Fitting a Nanobody to the Surface of Toxin YoeB

A surface that mixes hydrocarbon with charge sets a binder two tasks at once: it must cover the nonpolar patches without stranding the polar groups between them. The target here, toxin YoeB from a Candidatus Uhrbacteria bacterium, offers such a site. Leucine and alanine lie among glutamate, lysine and arginine on a helical face and a neighboring strand, whose backbone is also available for hydrogen bonding. The binder is a nanobody of 126 residues. All structures and binding effects described here are computed predictions, and none is a laboratory measurement.

Target sequence: MPPEILRITEKKHIIPYLEARQLMQQYEKVKAQLLSGDTFRTSFKELNPQNSGIWSFRINKQFRAHSIFNGNTLRVYKIDNHQ

Starting nanobody: QVQLVESGGGLVQAGGSLRLSCAVSGRTLSNFDGGWFRQAPGKEREFVATIIWFGSRTLYADSVKGRFTISRDTAKNMVFLQMNSLKIEDTALYYCAVTFAWSKGFEIEESDYQYWGQGTQVTVSS

In silico complex, binder last:
């Protein structure tokens, strides 16, 4: 079971990447949902294999974020484009 | 790059008011948590106030509660500190600080703030 998300951080390249692709508004909506505990609408899930420690969540139909926990801090390190 | 510029400091008589402003530039469409800290000569820098974007929550040091109000203008990327009923002990260099790492709680540590201004002097005279 994942820790409660109390804080969300990003590696330094993440925000510039999102800004360049006009994804910031959608991303910020998803961050707010994660902080409120909504794992369903965000599709927040651990990637295979089991216990990988890598957690994915959707930004929109095309983009997902990959993240890892440090305690109750979720650190976003990669934006993945499925298209 | 992110830059913070404070303004609004100055000399004021005890009992007076000042409004500090902090302009945040270098990012657009990014919401942030803002804070004010202060440092008097010979003392360690201390927390004054914070405003957390998520849930629009505010927290104040006990020494300023009821006298100071932190606020923000999201459209202009600005943070403000309205200081009323100023006391001589409020004399300090006031720093604006921000972080783009969103938090659910009110844990106020200097290390949580990513970017800092150079400070604006507030001097309260009798």
């Amino acid at each position: 079971m994942p820790p409660e998300i109390l804080r969300i951080t990003e590696k330094k390249h993440i925000i510039p990447y999102l800004e360049a692709r006009q994804l910031m508004q959608q991303y910020e909506k998803v961050k707010a949902q994660l902080l409120s505990g909504d794992t369903f609408r965000t599709s927040f899930k651990e990637l295979n294999p089991q216990n990988s420690g890598i957690w994915s969540f959707r930004i929109n139909k095309q983009f997902r974020a990959h993240s890892i926990f440090n305690g109750n801090t979720l650190r976003v390190y990669k934006i993945d484009n499925h298209q | 790059q992110v830059q913070l510029v404070e303004s609004g400091g100055g000399l004021v008589q005890a009992g007076g008011s000042l409004r500090l402003s902090c302009a945040v530039s270098g990012r657009t469409l990014s919401n942030f948590d803002g804070g004010w800290f202060r440092q008097a000569p010979g003392k360690e820098r201390e927390f004054v106030a914070t405003i957390i974007w998520f849930g629009s929550r505010t927290l104040y040091a006990d020494s300023v509660k009821g006298r100071f109000t932190i606020s923000r203008d999201t459209a202009k990327n600005m943070v403000f500190l309205q200081m009323n009923s100023l006391k001589i002990e409020d004399t300090a260099l006031y720093y604006c600080a921000v972080t783009f790492a969103w938090s659910k709680g009110f844990e106020i540590e200097e290390s949580d703030y990513q970017y800092w201004g150079q400070g604006t002097q507030v001097t309260v005279s009798s």

Residues are numbered sequentially along each chain, without an antibody numbering scheme. In the starting model, the binder's CDR1 loop sets Arg27 against target Ile15 and Asn31 against target Glu28. Phe54 of CDR2 rests on the helical face. CDR3 pairs its backbone with target Leu6 and Ile8, while its Lys104 and Asp112 form salt bridges with target Glu4 and Arg7, respectively. Every swap is made in the nanobody and judged against the working design, meaning the highest-ranked sequence up to that point.

Design 1. With Phe54→Gln in CDR2, the modelled interface deteriorates. The phenyl ring lies against target Ala32, Leu35 and Ser36, whereas the glutamine variant cannot be placed on the target with confidence. A flexible amide is probably a poor substitute for a flat hydrocarbon face on this largely nonpolar patch. Phe54 stays.

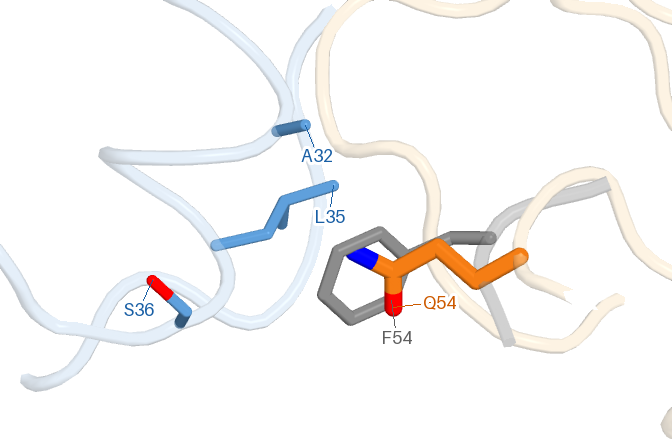
Phe54→Gln laid onto the earlier pose beside target Ala32, Leu35 and Ser36, with the old side chain in gray, the new in orange and target residues in blue. Here and below, any dashes link polar atoms that lie close in one sampled model; the text follows the consensus of the predictions, so the two can differ.

Design 2. Lys104→Leu, in CDR3, ranks lower. The lysine forms a salt bridge with target Glu4, lies along Leu6 and Leu35, and hydrogen bonds to the backbone of Leu35; its own backbone pairs with that of Leu6. Leucine could supply the hydrocarbon but not the charged tip, which may be why no reliable binding arrangement emerges. The lysine is retained.

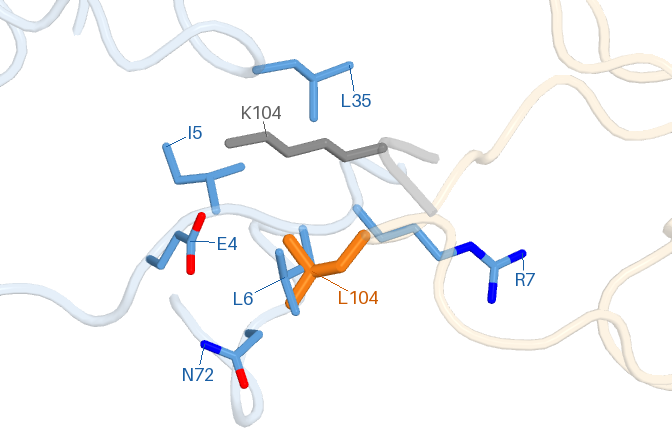
Lys104→Leu superimposed on the earlier pose, with target Glu4, Leu6 and Leu35.

Design 3. Phe54→Ile in CDR2 and Ala101→Asp in CDR3 are together computed to be unfavorable. The first removes the ring from target Ala32, Leu35 and Ser36, and the second puts a charge where a methyl group meets target Thr9. The variant's position is too uncertain to describe new contacts, and the blame cannot be divided between the swaps. Neither is kept.

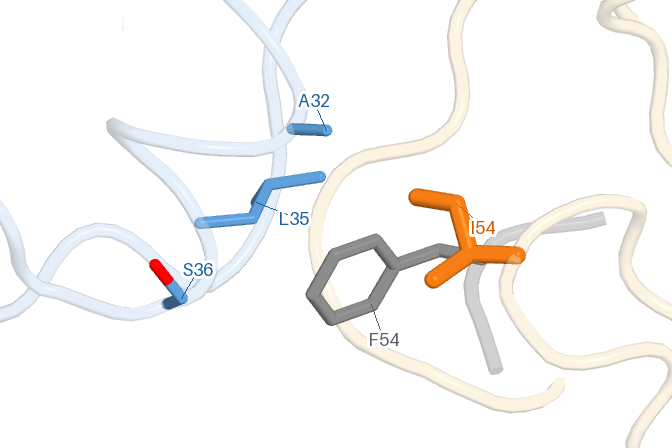
Phe54→Ile laid onto the earlier pose near target Ala32, Leu35 and Ser36.

Design 4. On making Trp102→Val in CDR3, the modelled interface improves greatly. Tryptophan spreads across target Glu28, Lys31, Ala32 and Leu35. Valine touches only Lys31 of these, but preserves the backbone pairing with target Ile8. Other binder residues now engage: Trp53 settles against Glu28, Asn31 hydrogen bonds to Lys31, and Leu29 reaches Ile15. Binder Lys104 gives up its bond to the Leu35 backbone, and Asp112 its packing against Arg7. A plausible reading is that the bulky indole keeps the other loops from seating well, while valine leaves them room and suits a strand-like backbone. This becomes the working design.

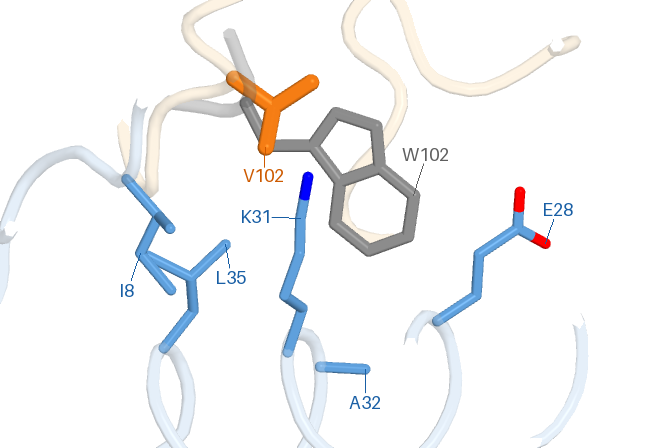
Trp102→Val with target Ile8, Glu28, Lys31, Ala32 and Leu35.

Design 5. Ala101→Asp, now on its own, ranks far lower. Alanine fits against target Arg7 and Thr9, but the aspartate variant has no dependable pose. Although a nearby arginine might seem to invite an acid, a carboxylate so close to the paired backbones may lose its water without reaching a compensating charge. Alanine remains.

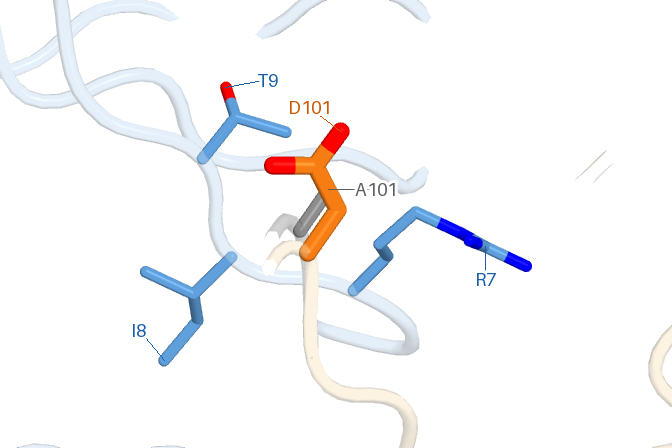
Ala101→Asp beside target Arg7, Ile8 and Thr9.

Design 6. The swap Phe54→Tyr is computed to be unfavorable. Tyrosine covers the same target residues, Ala32, Leu35 and Ser36, and adds a hydrogen bond to the Ser36 backbone, so the contacts alone do not explain the decline. An added hydrogen bond need not be a net gain, since both partners must give up bonds to water. The working design keeps phenylalanine.

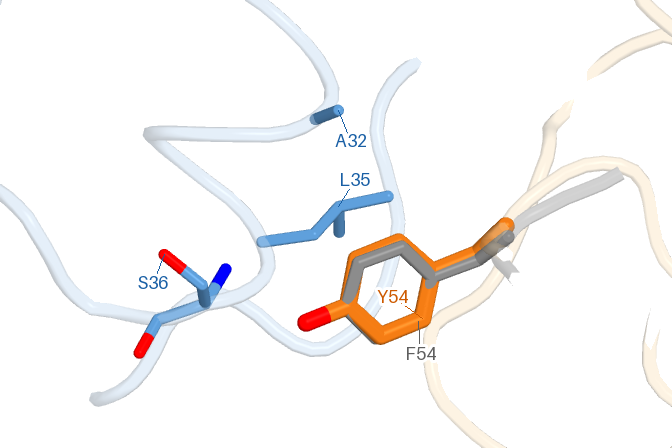
Tyr replacing Phe54 next to target Ala32, Leu35 and Ser36.

Design 7. Asn31→Ala in CDR1 leaves the ranking essentially unchanged. Asparagine lies against target Glu28 and hydrogen bonds to target Lys31. Alanine loses that bond but stays against Glu28 and bonds to it through the backbone. Binder Leu29 also meets Glu28, while the salt bridge from binder Glu107 to target Arg7 disappears. The gains and losses apparently balance, suggesting that the amide is dispensable here. Asn31 is left in place.

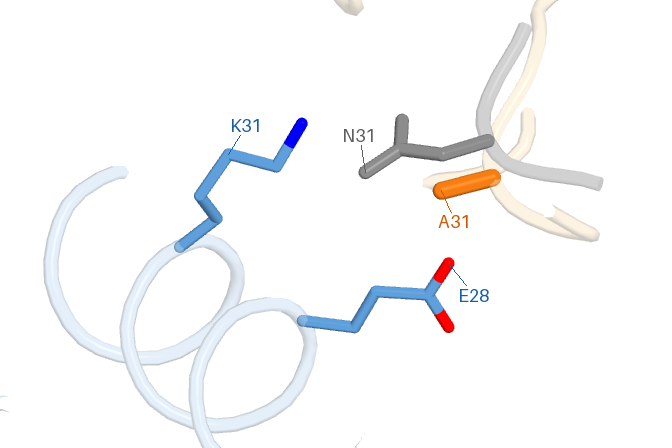
Asn31→Ala with target Glu28 and Lys31.

Design 8. With Arg27→Thr in CDR1, the modelled interface deteriorates sharply. In the working design the arginine only grazes target Ile15, and threonine makes no lasting contact. The larger changes are indirect: binder Asn31 loses its bond to Lys31 and binder Glu107 its salt bridge to Arg7, although Phe106 gains contact with target Leu6. Arg27 may help maintain the loop's shape or the binder's orientation, but its own slight contact cannot account for the effect. It is retained.

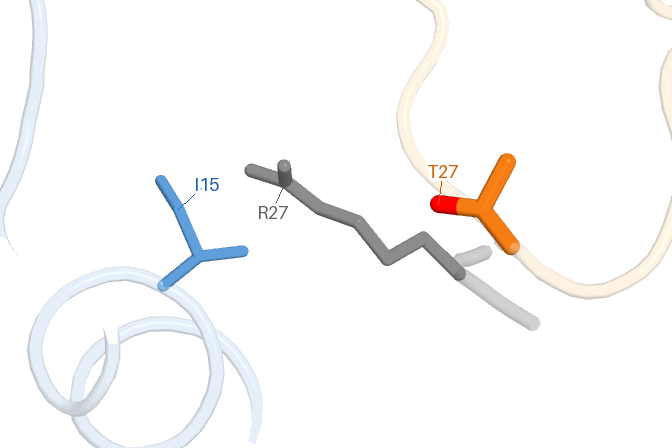
Arg27→Thr in the vicinity of target Ile15.

Design 9. Ala101→Phe ranks lower. Where alanine meets both Arg7 and Thr9 on the target strand, the ring meets only Thr9. Binder Ser30 gains hydrogen bonds to Glu28 and Lys104 regains the Leu35 backbone, but Asn31 loses its bond to Lys31 and Trp53 leaves Leu35. The ring seems to shift the binder's seating. Taken with the aspartate result, this suggests a position suited to a small, neutral residue, and alanine stays.

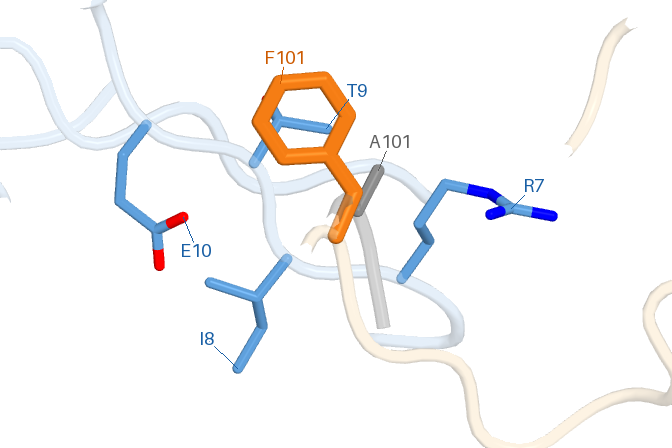
Ala101→Phe alongside target Arg7, Ile8, Thr9 and Glu10.

Design 10. Ser30→Gly in CDR1, combined with Ile108→Thr in CDR3, is computed to be favorable. Serine brushes target Glu28 and glycine brushes target Ile15, while neither residue at 108 holds a steady contact. Elsewhere, binder Asn31 now rests against Lys31 and Ser103 against Arg7, and Leu29 withdraws from Ile15. Glycine may let CDR1 relax, and threonine may suit a position away from the interface, but neither swap can be credited alone. Both enter the working design.

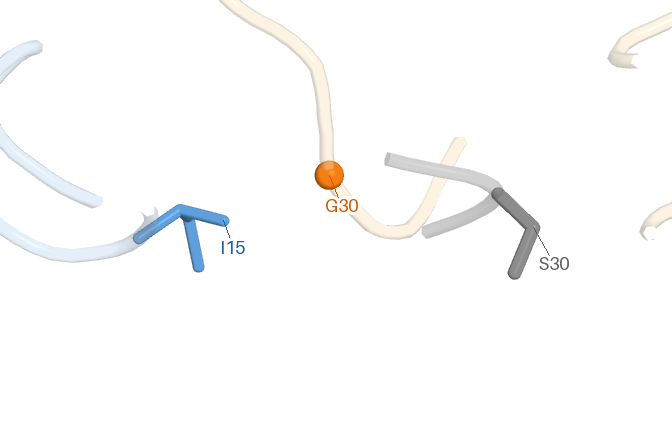
Ser30→Gly near target Ile15, with the old binder laid onto the new pose.

Design 11. Trp53→Arg in CDR2 ranks much lower. This tryptophan now covers target Glu28, Lys31, Ala32 and Leu35, the very patch that Trp102 occupies in the starting model. With arginine, the model finds no convincing placement for the binder. Arginine could in principle pair with Glu28, but it would also bring positive charge toward Lys31 and probably cover the nonpolar residues less well. Trp53 is kept.

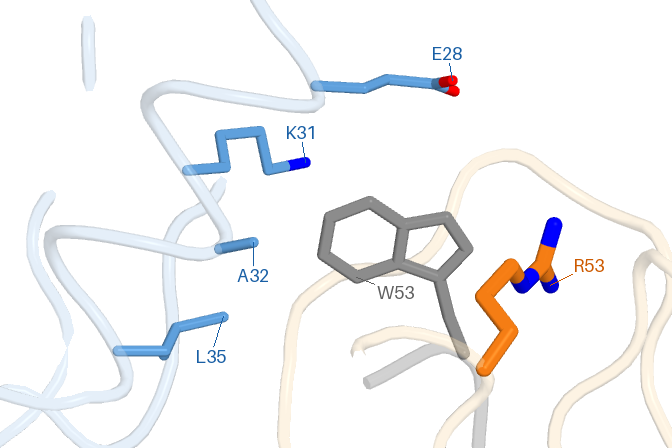
Trp53→Arg facing target Glu28, Lys31, Ala32 and Leu35.

Design 12. Ala101→Asp, applied to the current working design, is computed to be strongly unfavorable. Alanine now makes only glancing contact with target Arg7, Ile8 and Thr9, yet aspartate again leaves the pose undetermined. A lightly touching residue can evidently still be restricted in what may replace it, perhaps here by the cost of confining a charge beside the strand. The swap is discarded.

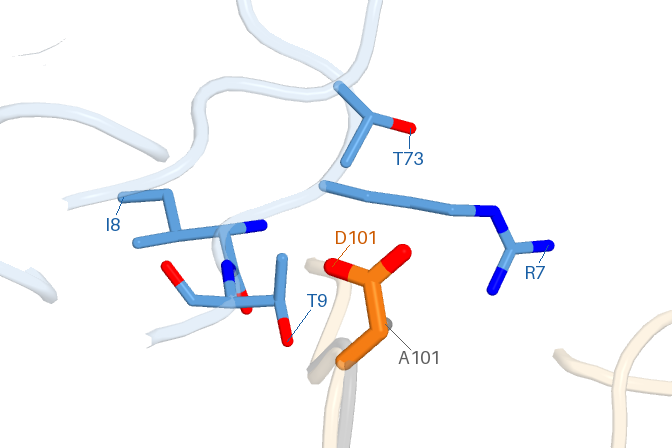
Ala101→Asp overlaid on the earlier pose, with target Arg7, Ile8, Thr9 and Thr73.

Design 13. After Asn31→Leu, the modelled interface deteriorates markedly. Asparagine both lies against and hydrogen bonds to target Glu28 and Lys31, whereas leucine rests on Met24 and Glu28 without those bonds. Binder Val102 also loses Lys31, and new bonds from binder Arg27 to the Glu10 backbone and from the binder's Phe100 backbone to Thr9 do not compensate. Since alanine is tolerated in design 7, albeit in an earlier background, nonpolar bulk is a likelier culprit than loss of the amide alone. Asparagine stays.

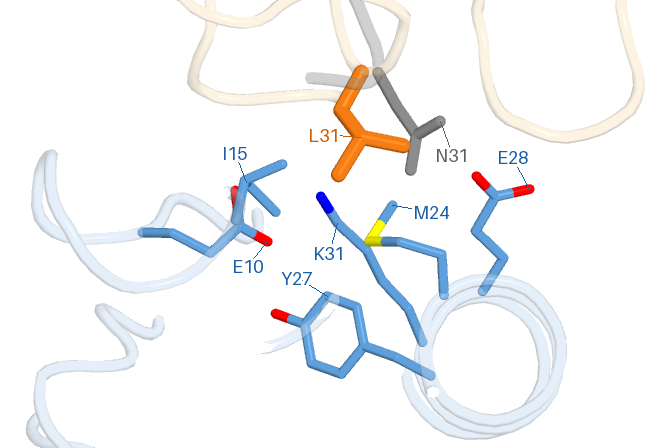
Asn31→Leu among target Met24, Tyr27, Glu28 and Lys31.

Design 14. Asn31→Tyr ranks far lower as well. The ring reaches target Met24, Glu28 and Lys31 but reproduces none of asparagine's hydrogen bonds. Binder Arg27 and Ala101 gain packing on Ile15 and Thr9, respectively, while Val102 parts from Lys31 and Ser103 from Arg7. As with leucine, a larger residue in CDR1 appears to disturb the seating of CDR3. The working design is unaltered.

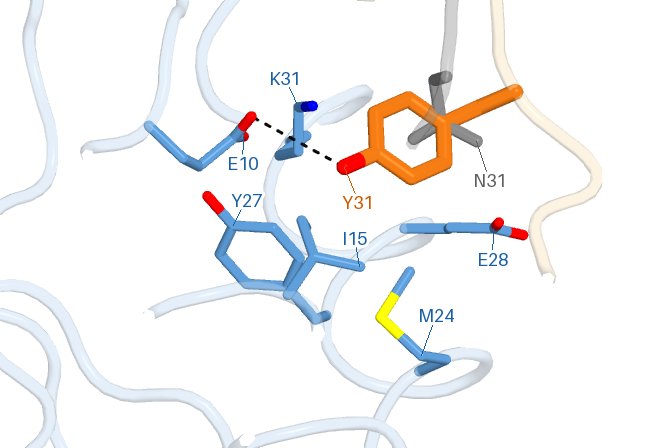
Asn31→Tyr with target Met24, Tyr27, Glu28 and Lys31.

Design 15. Gly30→Tyr is computed to be about neutral. Glycine skims target Ile15, and tyrosine skims Glu19, Met24 and Glu28 without settling firmly on any. Position 30 probably lies at the rim of the interface, where a ring has room but little to gain. This tolerance also cautions against attributing design 10 to glycine's flexibility. Gly30 is carried forward.

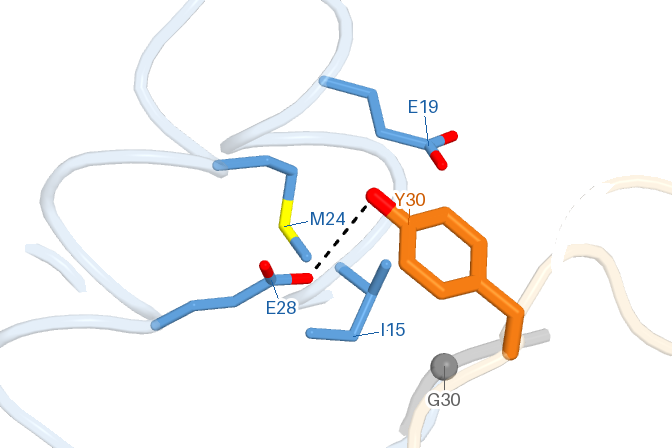
Gly30→Tyr near target Ile15, Glu19, Met24 and Glu28.

Design 16. With Phe100→Trp in CDR3, the design ranks lower. Either ring makes only marginal contact with target Ile8, Thr9 and Glu10. However, binder Asn31 and Val102 both lose their hold on target Lys31, while Leu29 picks up Glu19. The larger ring may alter packing within the nanobody and thereby move its neighbors. Phenylalanine is retained.

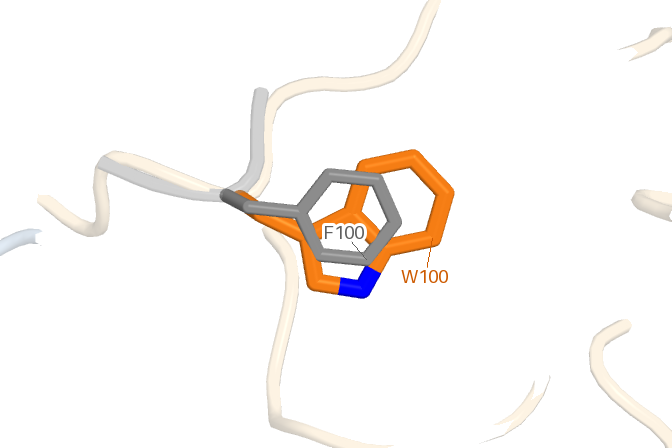
Phe100→Trp, with no target residue close enough to be drawn.

Design 17. Lys104→Gln is computed to be highly unfavorable. Glutamine keeps the backbone pairing and side-chain contact with target Leu6, but loses the salt bridge to Glu4 and the packing on Leu35. Neither nonpolar leucine nor polar glutamine replaces lysine, which suggests that the position needs a long hydrocarbon stem and a positive tip together. Lys104 stays.

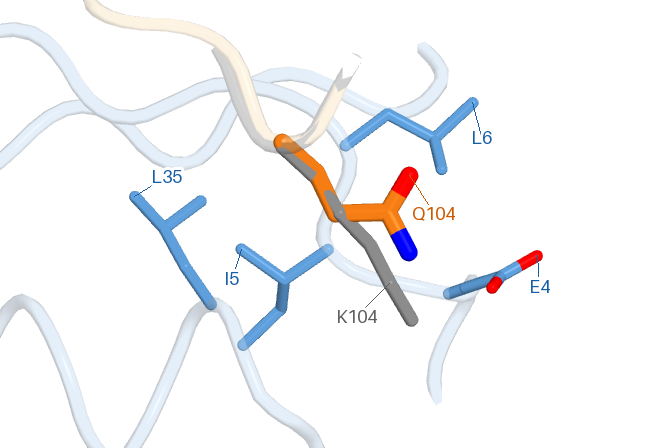
Lys104→Gln with target Glu4, Ile5, Leu6 and Leu35.

Design 18. With Glu107→Asp in CDR3, the modelled interface improves. Both acids form a salt bridge with target Arg7, so the contacts do not reveal the cause. Aspartate is shorter by one methylene group and may hold the same charge in place with less loss of side-chain freedom. The swap is adopted.

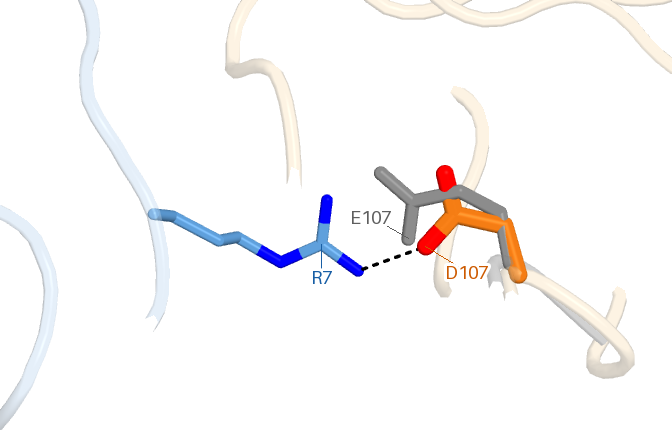
Glu107→Asp beside target Arg7.

Design 18 is the best overall. It carries Ser30→Gly, Trp102→Val, Glu107→Asp and Ile108→Thr, ranks far above the starting nanobody, and has a confidently predicted interface.

Final nanobody: QVQLVESGGGLVQAGGSLRLSCAVSGRTLGNFDGGWFRQAPGKEREFVATIIWFGSRTLYADSVKGRFTISRDTAKNMVFLQMNSLKIEDTALYYCAVTFAVSKGFDTEESDYQYWGQGTQVTVSS

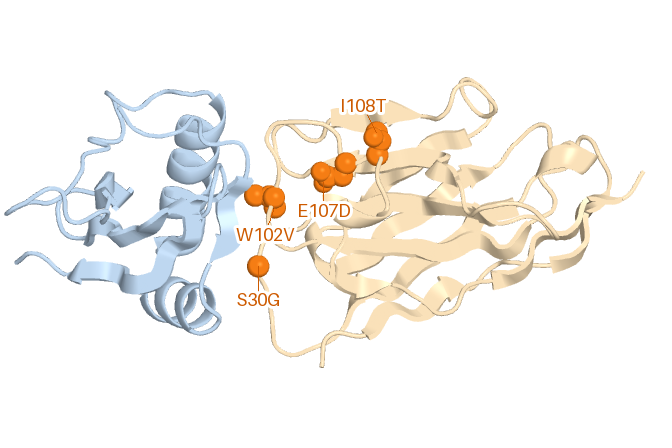
The whole final complex, with the target in pale blue, the binder in pale orange and the side chains that differ from the start as orange spheres.

Against this target, the predictions favor a CDR3 that pairs its backbone with target Leu6 and Ile8 and supplies matching charges on either side. Binder Lys104 reaches target Glu4 while lying along Leu6 and Leu35, and binder Asp107 and Asp112 both meet target Arg7, against which Ser103 also rests. The side chains at 101 and 102 do best when compact and neutral, as alanine and valine. The helical face is best covered from CDR2, with Trp53 over target Glu28, Lys31, Ala32 and Leu35 and Phe54 over Ala32, Leu35 and Ser36. In CDR1, position 31 calls for a small residue, with asparagine able to bond to both Glu28 and Lys31, while position 30 is permissive.

The predictions disfavor an acid or a ring at 101, tryptophan at 100 or 102, bulk at 31, arginine at 53, added polarity at 54 and loss of the positive charge at 104. They also favor keeping Arg27 over threonine, despite its slight contact. In these models, a side chain that lets its neighbors seat well can be worth more than one that covers a larger area itself.